Mutating a nanobody against a HicA family toxin

The target was a bacterial addiction module toxin of the HicA family, and the binder was a 125-residue nanobody, numbered sequentially.

Target sequence: MPKRLNAREIEAFLKKGGFVLVSQEGSHRKWMNRSTGRMVIVPMHQGKELPIGTMMSIIKGSGLSKDFFGL

Starting design: EVQLVESGGGLVQPGGSLRLSCAASGVTFSNNVMGWFRQAPGKGREFVATHDRWLGKVRTNYADSVKGRFTISRDNAGNSVYLQMNSLRAEDTAVYYCLFVAILSVDAGLTEQYWGQGTQVTVSS

Folding the sequences together gives this model.
Amino acid sequence: MPKRLNAREIEAFLKKGGFVLVSQEGSHRKWMNRSTGRMVIVPMHQGKELPIGTMMSIIKGSGLSKDFFGL
Amino acid sequence: EVQLVESGGGLVQPGGSLRLSCAASGVTFSNNVMGWFRQAPGKGREFVATHDRWLGKVRTNYADSVKGRFTISRDNAGNSVYLQMNSLRAEDTAVYYCLFVAILSVDAGLTEQYWGQGTQVTVSS
Repeated sequence: MPKRLNAREIEAFLKKGGFVLVSQEGSHRKWMNRSTGRMVIVPMHQGKELPIGTMMSIIKGSGLSKDFFGL
Repeated sequence: EVQLVESGGGLVQPGGSLRLSCAASGVTFSNNVMGWFRQAPGKGREFVATHDRWLGKVRTNYADSVKGRFTISRDNAGNSVYLQMNSLRAEDTAVYYCLFVAILSVDAGLTEQYWGQGTQVTVSS
């Protein structure tokens, strides 16, 4: 079974990776790395795991490795 | 493809003002961020300001070092972003880069970023 993270877990890793929360609209939270200009949007689903495609798109958009997220 | 053209840089005395402009072409995204980063000689690129348009809302963000002195805005069409820089200091000397972030899918977390070529701002007596 492929490991999946929920939105809270993803956000914790983003913060460790130098991202800051810059805005939120409804259940969508936008994070930016202020050194690289990279931005990712995390859909918050009340503790549910993210769809694997969404999770991988966020990781790719962040510029951080899968290893950084413990995957 | 998005193309960004910055203008408005130049030489100014401490305490002076400049207005930077960045025009975007090839944009079709209703959700996007435009903003400014800067890079001083021998330093890394640093955040200055962003103007976010997404999910029907507008928000601005500023680096602490420029808050109260710099103002980011957009034209009515939203294809150009401006940075009004007041009370300029020697430490504001840098190449200023325009940033455009296309938000391709909010639900899938898909974004792309584009950078301009930069415009030089020099604050010197």

All structures were computed, and every outcome reflects a model's score for the interface rather than a measurement.

The starting design lay across the target's strands. In CDR2, W54 rested against target E25, H28, K30 and I41, while D52 and R59 formed salt bridges with target K30 and E25, respectively. CDR3 covered target M39 and I41 and reached helical T54 and S57. Framework F37 and F47 met the target loop around R34. Each mutant was built on and compared with the reference, the leading design at that point.

1. W54N with V106Y left predicted binding about the same. In CDR2, the small asparagine gave up tryptophan's broad contact and only grazed target K30. In CDR3, tyrosine kept valine's contacts with target H28 and I41 and added a hydrogen bond to K30. A loss and a gain may have cancelled, and neither mutation was kept.

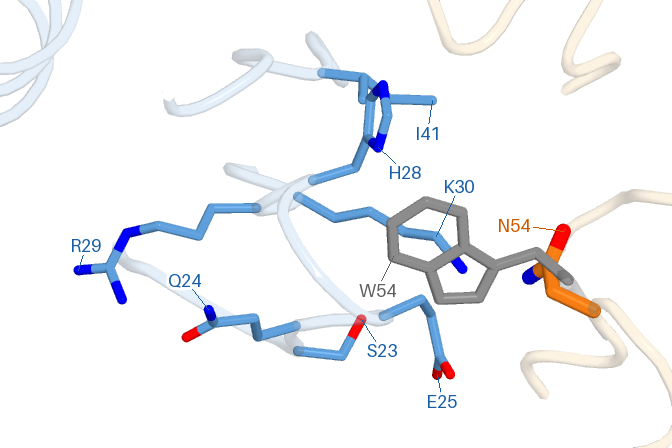
W54N near target H28, K30 and I41, with the old side chain gray, the new one orange and target residues blue. Only one of the repeated predictions is pictured each time, with dashes for its possible hydrogen bonds; the text counts only contacts that most of the models share.

2. K57R with A108G was superior by the score and became the reference. CDR2 arginine lay against target E25, as lysine had, and CDR3 glycine, like alanine, only brushed the target helix. These contacts hardly explain the gain, although glycine may have allowed a more suitable loop conformation.

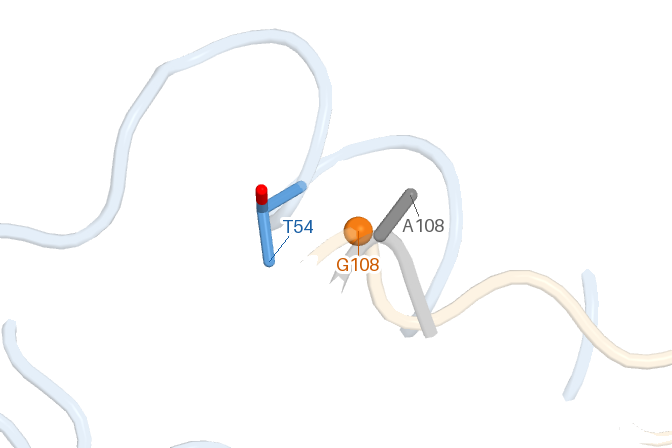
A108G beside target T54.

3. L55V with R59E, both in CDR2, was computed to be neutral and was set aside. Valine retained leucine's contact with target E25. R59 had only skimmed target S23 and Q24 in this reference, and glutamate formed a hydrogen bond to S23. The charge reversal may have been tolerated because arginine was contributing little.

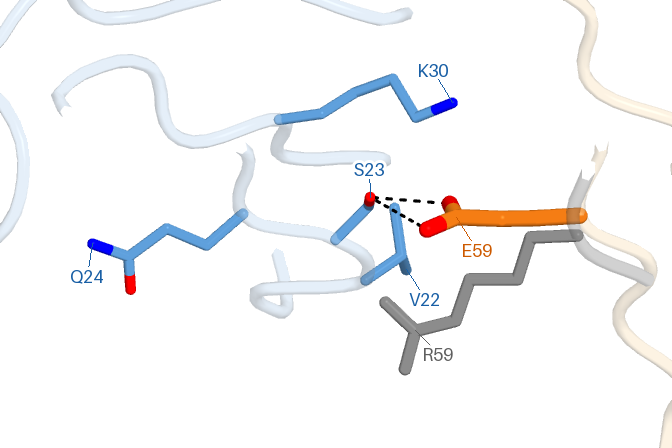
R59E near target S23, Q24 and K30.

4. T111M was predicted to bind better and was carried forward. This CDR3 threonine had hydrogen-bonded to the backbone of target M39, whereas methionine lay along target M39, V40 and I41. A long, flexible, nonpolar side chain probably suited this hydrophobic strand better than a short polar one. The framework also gained contacts, including a hydrogen bond from N61 to the backbone of target V22.

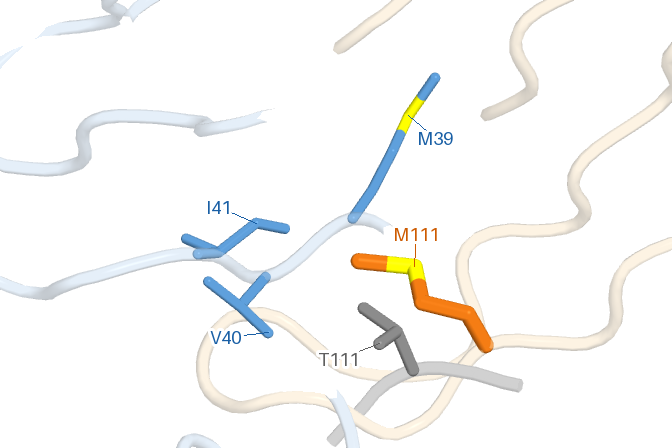
T111M at target M39, V40 and I41.

5. T50I, D52E, W54F and R59Y together gave a better predicted binder, the new reference. Isoleucine filled in against hydrophobic target V22 and M32, where threonine had scarcely reached M32. The longer glutamate kept the salt bridge to target K30 and added a hydrogen bond to target S23. Phenylalanine preserved much of tryptophan's footprint, and tyrosine replaced the salt bridge to target E25 with a hydrogen bond. No single CDR2 mutation could be credited.

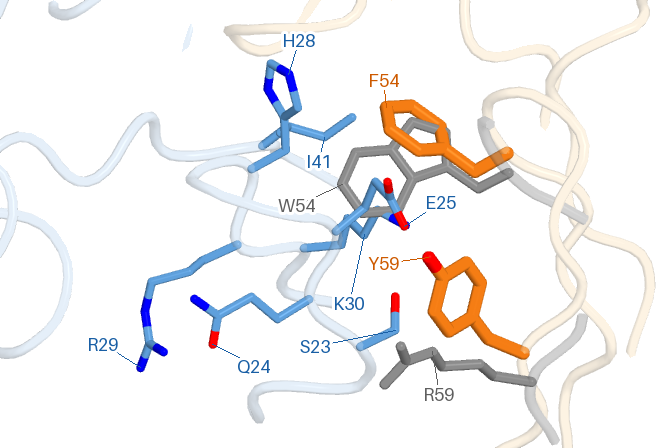
W54F and R59Y near target S23, E25, H28, K30 and I41.

6. With L99Y, V101A, D107E and G108K in CDR3, computed binding went down sharply. Tyrosine gained a hydrogen bond to the backbone of target G37, but alanine lost valine's contact with target M39. Glutamate gave up aspartate's hydrogen bond to target H28, and lysine lacked the backbone hydrogen bond that G108 by now made with target I41. These losses presumably outweighed the gain.

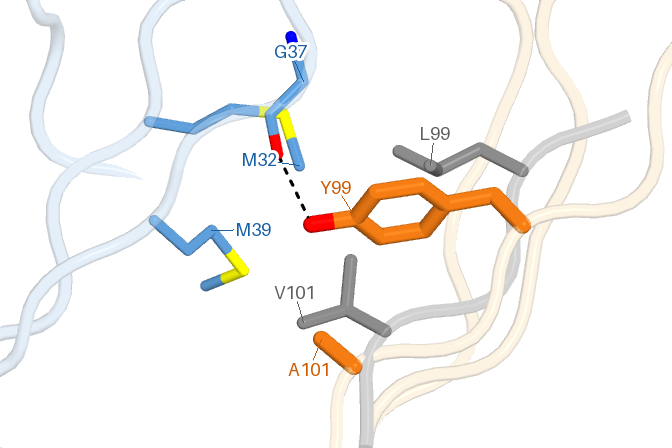
L99Y and V101A near target M32, G37 and M39.

7. V106T with G109S was far inferior by the score. V106 had rested against target H28 and hydrogen-bonded to it through its backbone, while the similarly sized but polar threonine made no lasting contact. Serine lost glycine's backbone hydrogen bond to target S57. Binder F54 also left target H28 and I41, suggesting a disturbance beyond CDR3.

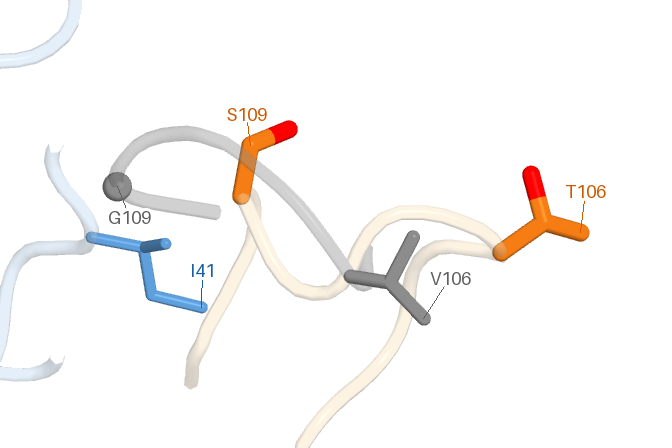
G109S and V106T near target I41, with the old binder superimposed on the new pose.

8. The combination of I50T, Y59R, G108P and Q113N was computed to be strongly unfavorable. Threonine no longer reached target V22, and the shorter asparagine kept a hydrogen bond to the backbone of target G37 but not T36. Proline, which has no backbone NH, lost glycine's bond to target I41. Arginine's salt bridge with target E25 apparently could not compensate.

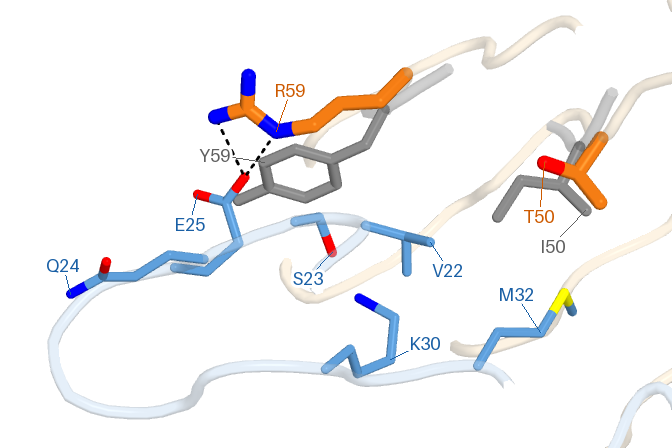
Y59R and I50T near target V22, S23, E25 and M32.

9. E52R, I103T, D107L and G109D made a much poorer predicted binder. The model could not place it reliably, so its contacts were unknown. The original residues had engaged target K30, M39, H28 and S57, respectively. Putting arginine opposite the positive K30 plausibly turned attraction into repulsion, but that effect was not isolated.

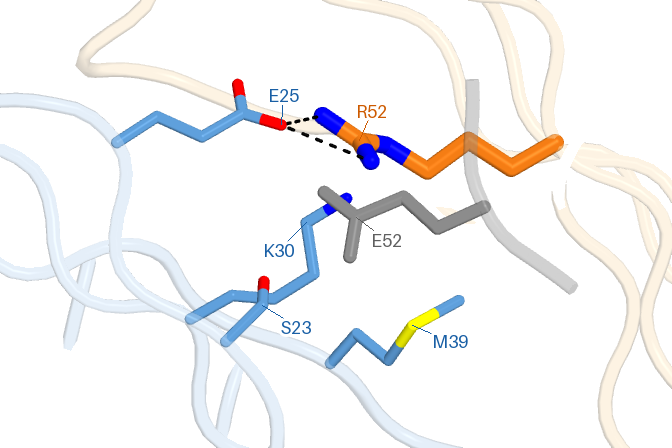
E52R near target S23, E25, K30 and M39.

10. Y59R, G108P, G109P and Q113N were predicted to bind far worse. Arginine paired with target E25, and asparagine again missed target T36. P109 nestled against target I41 and the helix, but both glycines' backbone hydrogen bonds disappeared. The added nonpolar contact may have been a poor exchange for the loop's original shape.

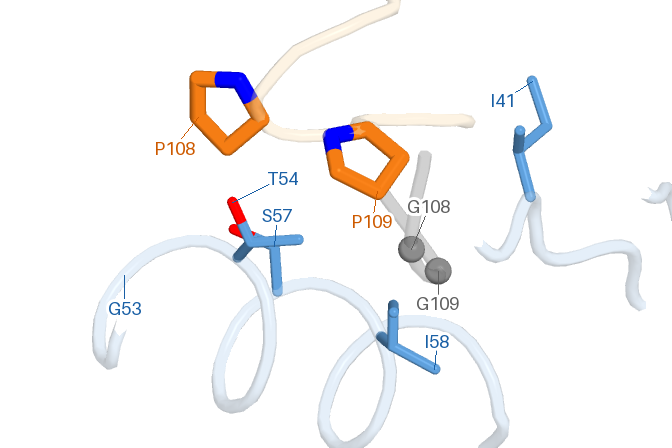
G109P and G108P near target I41, T54, S57 and I58, with the old binder superimposed on the new pose.

11. Computed binding fell steeply with Y59T and G109N. Threonine still touched target S23 but lost tyrosine's hydrogen bond to target E25. Asparagine bonded to the backbone of target I41, replacing glycine's link to target S57. As with serine at 109, binder F54 drew away from target H28 and I41, hinting at a shifted fit.

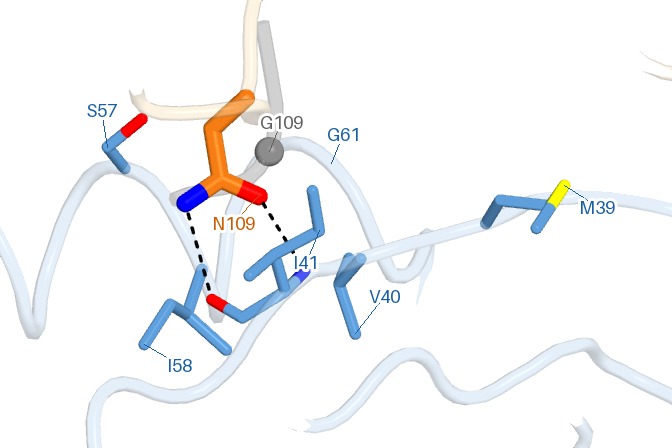
G109N near target I41, S57 and I58.

12. I50F with G108S proved markedly inferior by the score. Phenylalanine met target V22 and M32, as isoleucine had, but framework F37 and N61 lost contacts with those residues, possibly through crowding. Even the small serine failed to preserve the backbone hydrogen bond from position 108 to target I41.

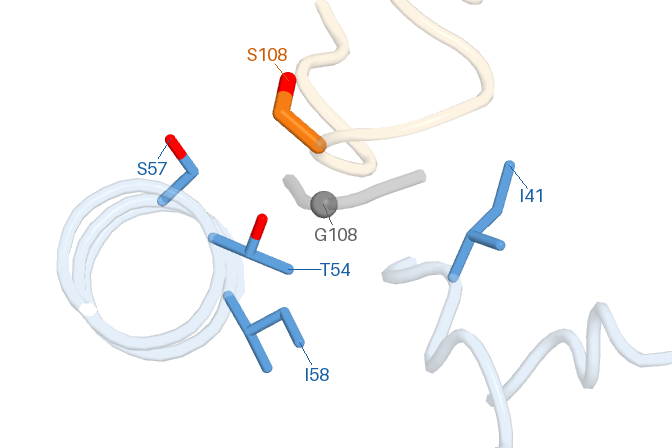
G108S near target I41, T54, S57 and I58.

13. Y59T, V101F, S105N and G109Y were computed to be highly unfavorable. No dependable binding arrangement emerged, so contacts could not explain the result. S105 had been peripheral, but Y59 had bonded to target E25. Large rings may also have fitted poorly where V101 had met target M39 and G109 had met the helix.

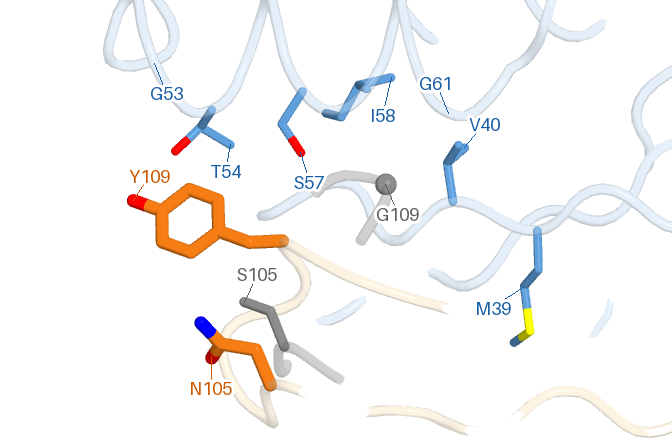
G109Y and S105N near target T54, S57 and I58, with the mutant superimposed on the earlier design's pose.

14. Y59F with G108R yielded a far poorer predicted binder. Phenylalanine stayed against target S23 but lacked the hydroxyl that had bonded to target E25. Arginine only brushed the target helix, and the backbone bond to target I41 was again missing. Either loss could have contributed.

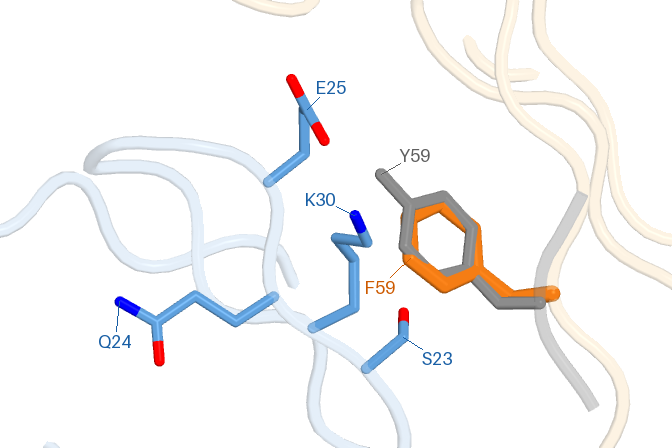
Y59F near target S23, Q24, E25 and K30.

15. M111A alone was predicted to bind much worse. Methionine had spanned target M39, V40 and I41, whereas alanine only grazed M39. Together with the earlier threonine comparison, this suggested that the position needed nonpolar reach, which a methyl group could not supply.

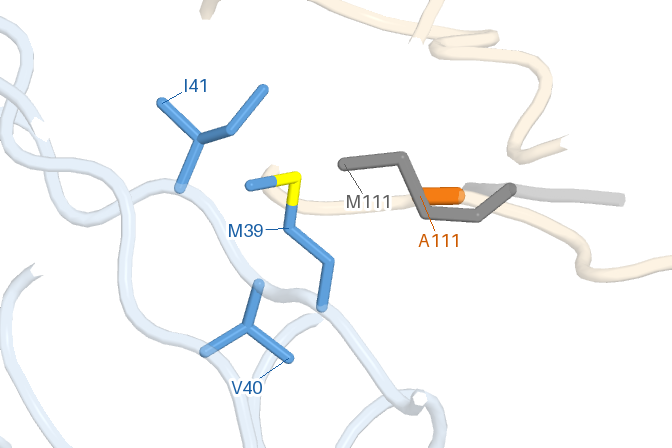
M111A at target M39, V40 and I41.

16. F54H with G108Y sent computed binding far down. Histidine hydrogen-bonded to target K30 but lost phenylalanine's contacts with target E25, H28 and I41. Tyrosine forfeited glycine's backbone bond to target I41. Because asparagine at 54 had been tolerated in an earlier context, the polar replacement could not simply be blamed.

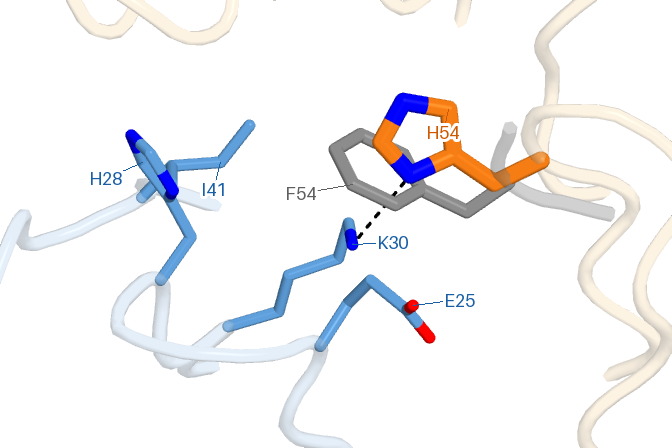
F54H near target E25, H28, K30 and I41.

17. R57K with Y59R was inferior by the score, though less drastically. Lysine kept the salt bridge to target E25. R59 stayed against target S23, formed its own salt bridge with E25 and bonded to the backbone of target Q24. Binder I103 lost target M39, but the local contacts did not explain the decline.

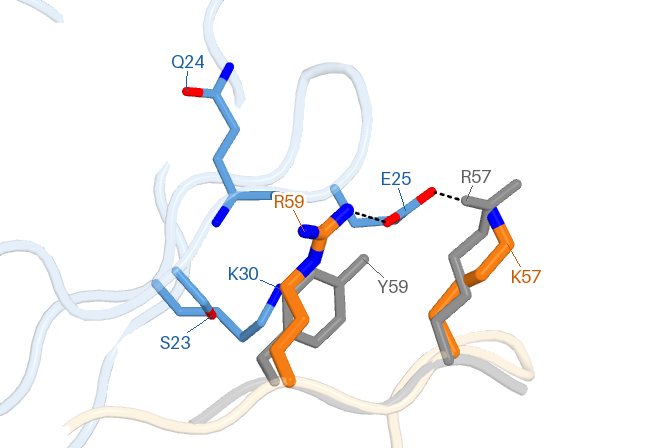
Y59R and R57K near target S23, Q24, E25 and K30.

Mutant 5 was the best overall, with a confidently modelled interface and far better predicted binding than the start. It carried T50I, D52E, W54F, K57R, R59Y, A108G and T111M.

Final design: EVQLVESGGGLVQPGGSLRLSCAASGVTFSNNVMGWFRQAPGKGREFVAIHERFLGRVYTNYADSVKGRFTISRDNAGNSVYLQMNSLRAEDTAVYYCLFVAILSVDGGLMEQYWGQGTQVTVSS

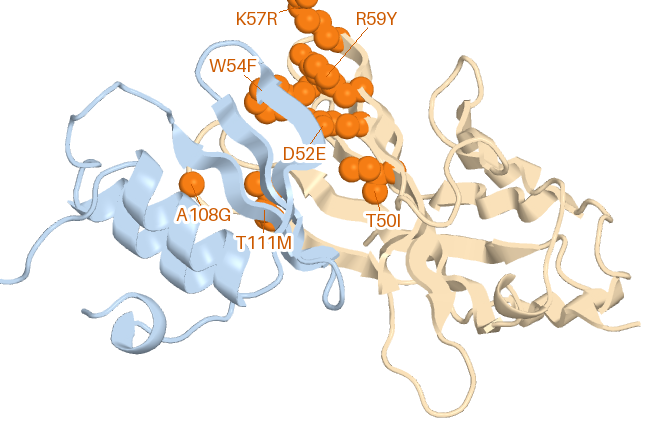
The final complex, with the target pale blue, the binder pale orange and side chains that differ from the start as orange spheres.

The predictions favored nonpolar coverage of the target's strands. The clearest case was methionine at binder position 111, lying along target M39, V40 and I41. Binder V33, V101 and I103 also covered target M39, while I50, L99 and framework F37 and F47 gathered around target M32.

At the polar patch, the favored CDR2 combination offered acidic E52 to target K30 and S23, basic R57 and the Y59 hydroxyl to target E25, and aromatic F54 across the neighboring side chains. These residues arrived in groups, so their individual value remained uncertain.

In CDR3, the predictions favored V106 and D107 at target H28, followed by glycines at 108 and 109, whose backbones bonded to target I41 and S57. Every mutant replacing either glycine was computed to be far worse, though always alongside other mutations. The predictions argued against adding side chains there, shortening residue 111 and, more tentatively, placing a positive charge opposite target K30.